# Fitting a nanobody to a SirA family protein

Let's begin with a proline. It sits in a loop just ahead of a helix that mixes greasy and charged side chains, and that loop and helix are our site. The target is a SirA family protein from Pasteurellaceae, possibly just one domain of it.

Here is the target: MPVLDLRRYHCPIPLLMTKDALEKLAKGHYLEIQFGNTSAVKDFEVLCKEMGYRIISCKKLTALNGQIEYEMKISN

And here is our starting nanobody: DVQLVESGGGLVQPGGSLRLSCAASESIFRRNTLAWYRQGPGEQRELVAVITSEGNPYYADSVKGRFTISRDNAKNMVYLLMSNLRPEDTAVYYCNRLVGGPWGQGTQVTVSS

Predicted complex (target, then binder):
């Protein structure tokens, strides 16, 4: 399962990178994205809905430095 | 067969300009968002500029207002016009798809007085 680390990017780059990766995702395969507090969970939810992709899970995590991060798994 | 060829780099004085070019196969350029990245000595490769297949550009804050990305889909070329260059712009510059790899050799840009 490929993992796309978006934590170092700001709007609109995380969404553009996710869109590009999803367009190449084969049916029955998964993509994991990792993003931080510079991105909103809702924006990825809207993107997936508009593109017809399913969000399998979204985990809220606390990084070692105490910042909130997310891991989202997306299915084609 | 996928190949990426960056060119146009060189030595330039602060305040100068350079135009970088990238040639690649149609399979890289067709319907893809394209990007320029750069890597300075001992640094991670960082995103510099992005251009969508529709031609919409986006820039890193460090280069906004100084750099212009463009594409020519008929020639499968992407360009980076760099103006008002600063010593901190010194790096090897690479082109690719936005979520890309494998990478070309890049083109060296050196800004020094």

Every structure and binding effect you'll meet is computed, and none is measured at the bench. Numbering runs sequentially along each chain, without an antibody scheme. A script chooses the substitutions, and each round is compared with the incumbent, the best design so far. At the outset, the nanobody has no reliable modelled position on the target.

## Round 1: R97E

R97E is predicted to be strongly favorable for binding. With a negative charge replacing a positive one in CDR3, the nanobody finds a pose, and E97 forms a salt bridge with the target's K24. Arginine would presumably repel that lysine. We carry E97 forward.

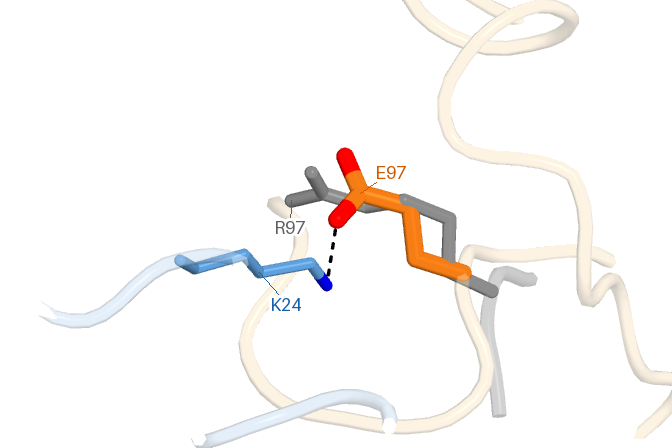
R97E beside K24, with the old side chain gray, the new one orange and the target's residues blue. Throughout, dashed lines are the polar contacts of just the one model drawn; only those that persist from model to model count as bonds in the text.

## Round 2: F29I and N32W

Next to the incumbent, the F29I/N32W variant is predicted to bind better. Neither CDR1 position touches the target steadily, before or after, so the contacts leave this gain unexplained. We keep both.

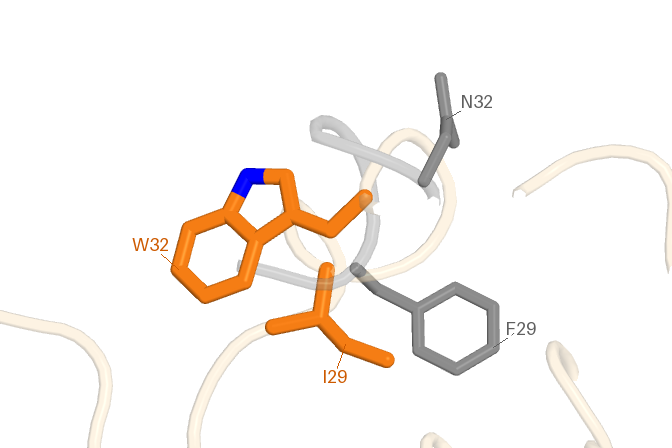
N32W and F29I, with no target residue close enough to draw.

## Round 3: Y58L and L98G

With Y58L and L98G, predicted affinity falls sharply. In the incumbent, Y58 of CDR2 rests against the target's P12 and L16, while L98 of CDR3 lies against L16, M17 and D20. Take away a ring and an entire side chain, and no dependable pose remains. Lost hydrophobic packing is a likely cause, though we can't divide the blame.

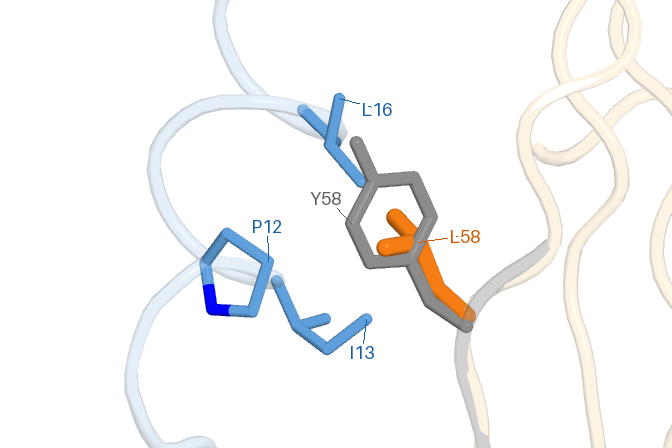
Y58L laid onto the earlier pose, near the target's P12, I13 and L16.

## Round 4: Y58E and L98R

Y58E with L98R is computed to be highly unfavorable. The same two positions now bring charges to a largely greasy patch, and the pose becomes uncertain. Stripping water from charged groups is costly, which may be the trouble.

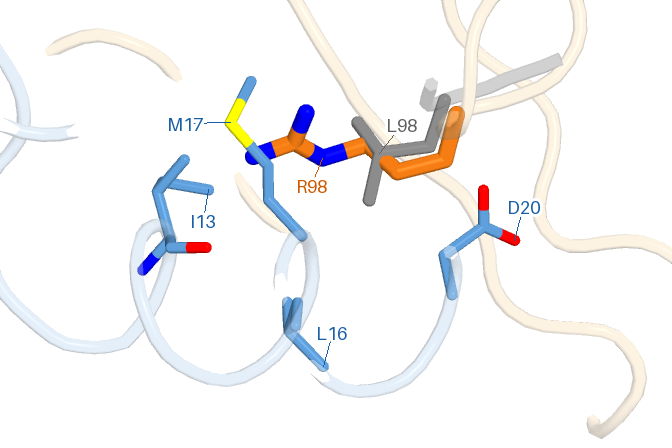
L98R laid onto the earlier pose, near the target's I13, L16, M17 and D20.

## Round 5: V50T

Against the incumbent, the V50T variant is predicted to bind worse. V50 in CDR2 only grazes the target's I13, and threonine grazes I13 and L16. A hydroxyl replaces a methyl, but such faint contacts don't clearly explain the drop.

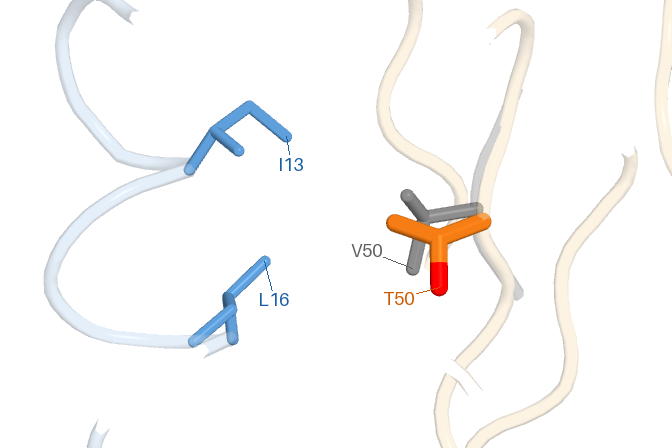
V50T near the target's I13 and L16.

## Round 6: Y58Q and V99L

For Y58Q with V99L, expected affinity drops steeply. V99 in CDR3 nestles against the target's L4, M17 and D20, and its backbone hydrogen-bonds to D20 and K24. The variant has no settled pose. Leucine may crowd that spot, but glutamine also removes the ring at 58.

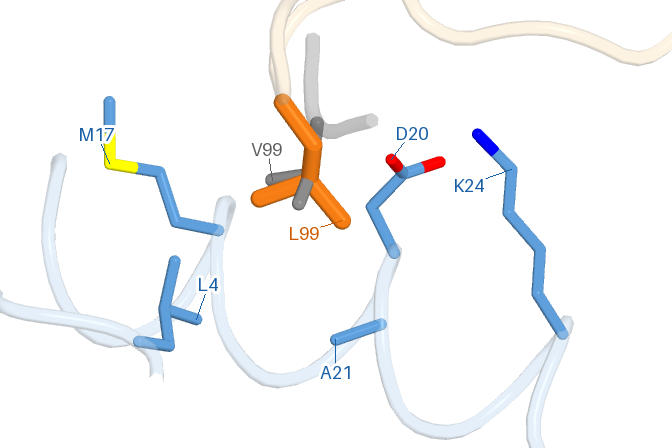
V99L among the target's L4, M17, D20, A21 and K24.

## Round 7: T52Y and Y58H

The modelled effect of T52Y and Y58H is very unfavorable. T52 in CDR2 just brushes the target's L16, and tyrosine is far bulkier. Histidine offers P12 and L16 a smaller, more polar ring than Y58 does. Either could account for the pose being lost.

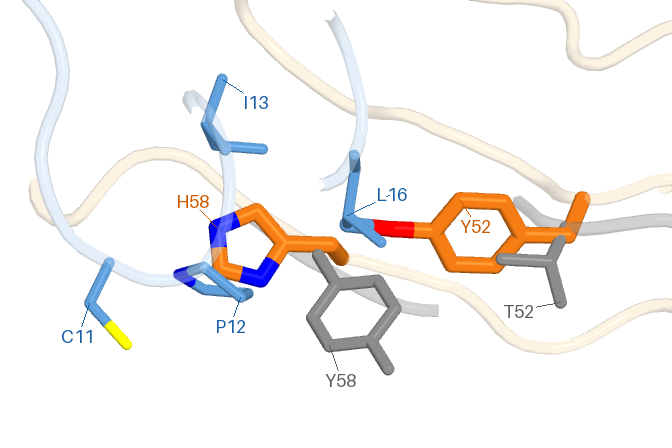
Y58H and T52Y near the target's C11, P12, I13 and L16.

## Round 8: T52I and L98F

The T52I/L98F variant is predicted to bind far worse than the incumbent. Both side chains grow and both are hydrophobic, yet the nanobody can no longer be placed reliably. Perhaps shape matters as much as greasiness around the target's L16, which both original residues touch.

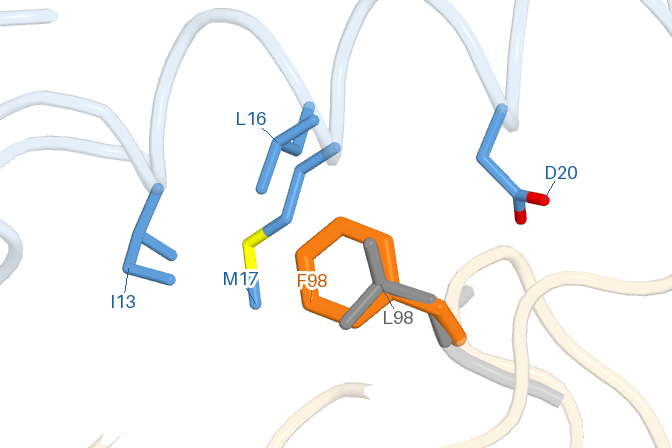
L98F laid onto the earlier pose, near the target's I13, L16, M17 and D20.

## Round 9: T33D and E97S

With T33D and E97S, computed affinity plunges. T33 in CDR1 skims the target's D20, so aspartate would put like charges together, while serine gives up the salt bridge to K24. Both plausibly contribute, and no trustworthy pose survives.

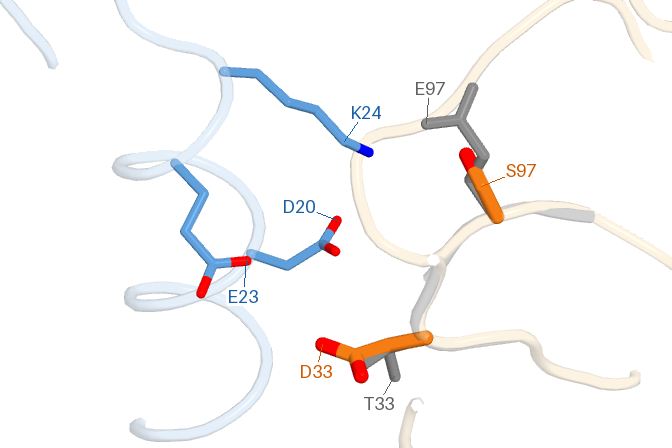
T33D and E97S laid onto the earlier pose, near the target's D20, E23 and K24.

## Round 10: T33G and Y58L

T33G with Y58L is predicted to be deeply unfavorable. Glycine removes the side chain beside the target's D20, leucine replaces the ring against P12 and L16, and the pose is again in doubt. Notice that Y58L has yet to appear alone.

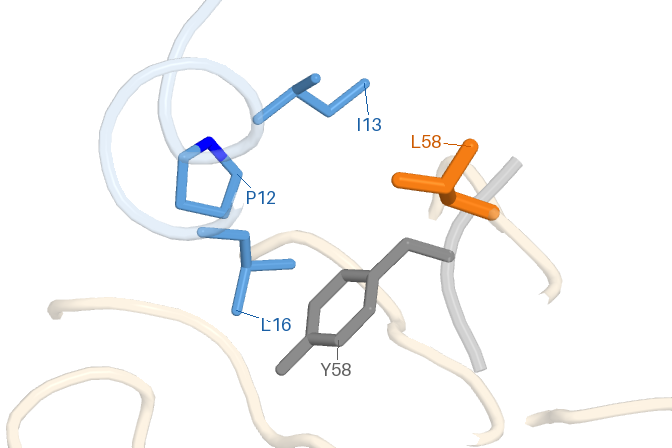
Y58L near the target's P12, I13 and L16.

## Round 11: Y58F

Next to the incumbent, the Y58F variant is expected to bind about equally well. Phenylalanine lies against the target's P12 and L16 just as tyrosine does. So the hydroxyl looks dispensable, and the ring probably does the work, since aromatic faces stack well on proline. The incumbent keeps Y58.

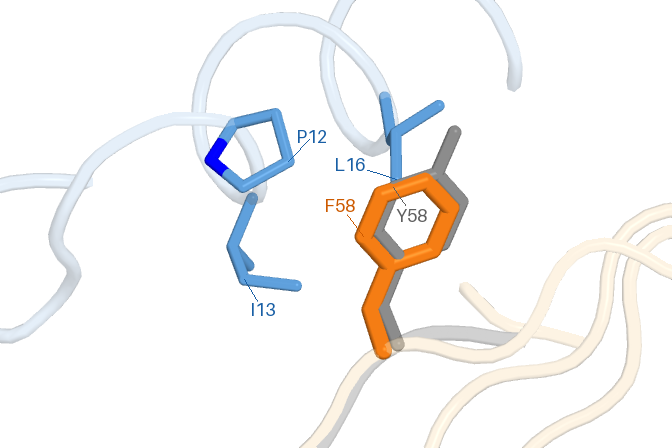
Y58F near the target's P12, I13 and L16.

## Round 12: T52I and Y58F

For T52I with Y58F, predicted affinity falls a long way. I52 now presses on the target's L16, and F58 reaches I13 as well as P12 and L16. The added contact doesn't explain the loss. But Y58F alone is neutral, so suspicion falls on T52I, at least in this pairing.

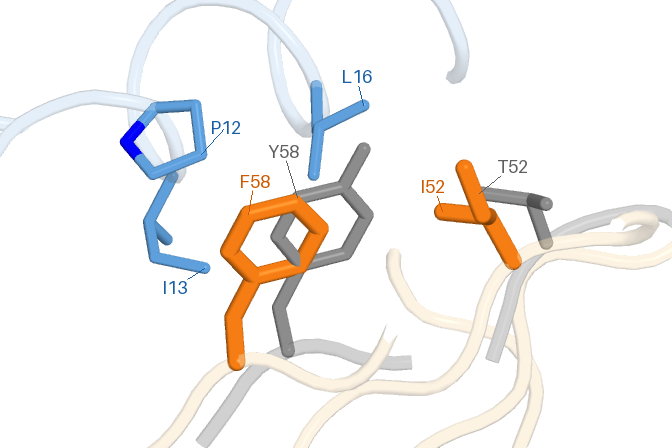
Y58F and T52I near the target's P12, I13 and L16.

## Round 13: T33N and G100P

T33N with G100P is computed to be strongly favorable. Where threonine only skims the target's D20, N33 sits against it and forms a hydrogen bond, as suits an amide facing a carboxylate. P100, like the glycine before it, makes no steady contact, though it may stiffen CDR3.

Now look at the neighbors. W32 comes to lie across the target's D20, E23 and K24. L98 lets go of D20, and V99 loses its contact with L4 and its backbone bond to D20. We can't credit either substitution alone, and both enter the new incumbent.

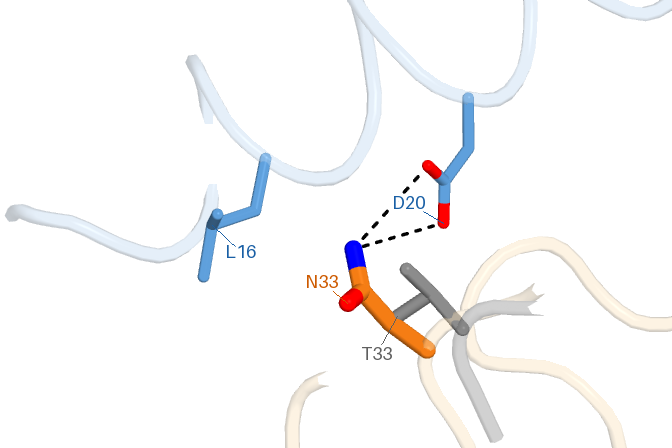
T33N near the target's L16 and D20.

## Round 14: V50T

Against this incumbent, the V50T variant is predicted to bind about as well. Valine now sits properly against the target's I13, and similarly shaped threonine does too, while the binder's T52 gains contact with L16. The earlier penalty evidently depends on context. We stay with V50.

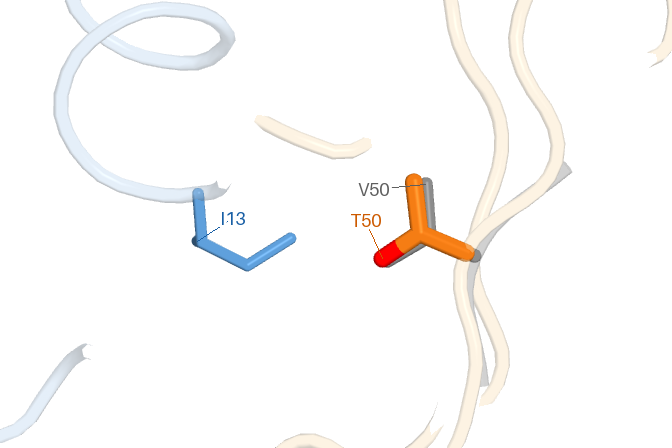
V50T beside the target's I13.

## Round 15: W32Y and N33K

With W32Y and N33K, modelled affinity falls. K33 looks attractive: it meets the target's L16 and D20, with a salt bridge and a backbone hydrogen bond to D20. But the smaller Y32 keeps D20 and K24 while missing E23, and V99 loses its backbone bond to K24. Those losses may outweigh the new charge pair.

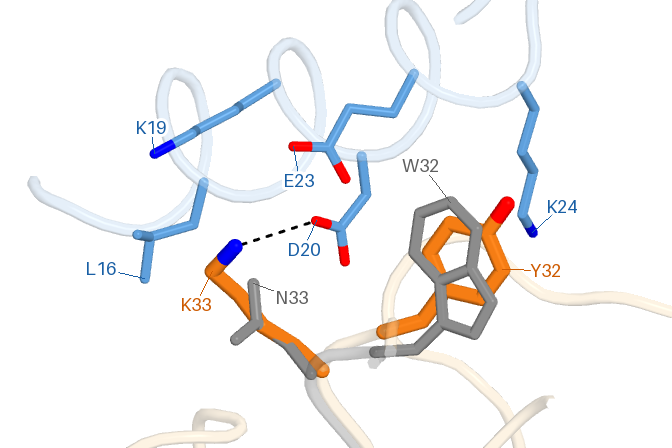
W32Y and N33K near the target's L16, K19, D20, E23 and K24.

## Round 16: R31N and Y58S

R31N with Y58S is predicted to be severely unfavorable. R31 in CDR1 brushes the target's E23, while asparagine makes no steady contact. S58 touches P12 and I13 but loses L16, which T52 picks up. W32 comes off D20, E23 and K24 altogether, suggesting a wider shift that either substitution might cause.

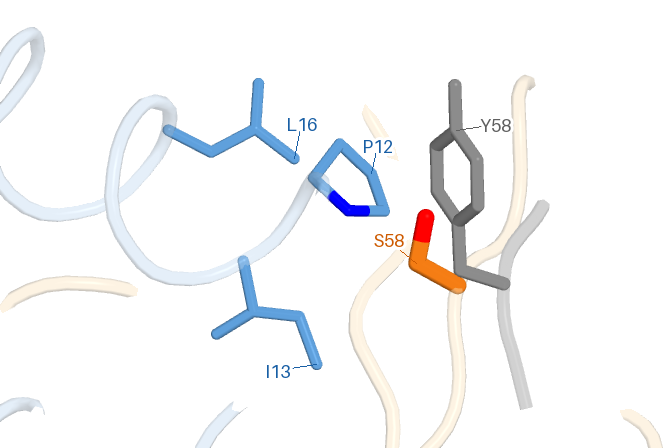
Y58S near the target's P12, I13 and L16.

## Round 17: L98Y

Compared with the incumbent, the L98Y variant is expected to bind far worse. Leucine fits against the target's L16 and M17, and with tyrosine no convincing pose emerges. Here position 98 changes alone. Since the variants carrying glycine, arginine or phenylalanine also lose their pose, I'd infer that this spot prefers a medium-sized aliphatic side chain.

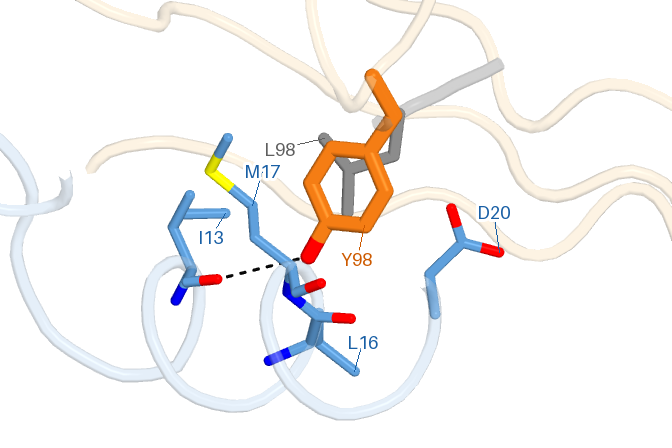
L98Y laid onto the earlier pose, near the target's I13, L16, M17 and D20.

## What this target wants

Our best design comes from round 13 and carries F29I, N32W, T33N, R97E and G100P. It has a confidently modelled interface and is predicted to bind far better than the start.

Here is its sequence: DVQLVESGGGLVQPGGSLRLSCAASESIIRRWNLAWYRQGPGEQRELVAVITSEGNPYYADSVKGRFTISRDNAKNMVYLLMSNLRPEDTAVYYCNELVPGPWGQGTQVTVSS

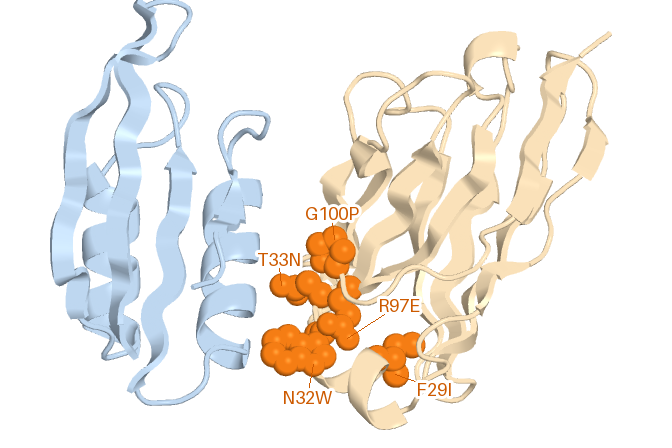
The final complex, with the target pale blue, the binder pale orange and side chains that differ from the start as orange spheres.

Along the target's greasy stretch, the predictions favor tyrosine or phenylalanine at binder position 58 against P12 and L16, and leucine at 98 against L16 and M17. V50 and the framework's L47, which is never varied, cover I13, with L47 also meeting Y9. V99 fits against M17, D20 and A21, its backbone bonding to K24.

At the charged end, they favor glutamate at 97 for the target's K24, a neutral hydrogen-bonding asparagine at 33 for D20, and a broad tryptophan at 32 across D20, E23 and K24. The last two arrive with partner substitutions, so their individual worth is less certain.

And what should you avoid? The predictions argue most directly against arginine at 97 and tyrosine at 98. From paired substitutions, they also discourage nonaromatic or strongly polar replacements at 58, extra bulk at 52 or 99, and an acid facing the target's D20.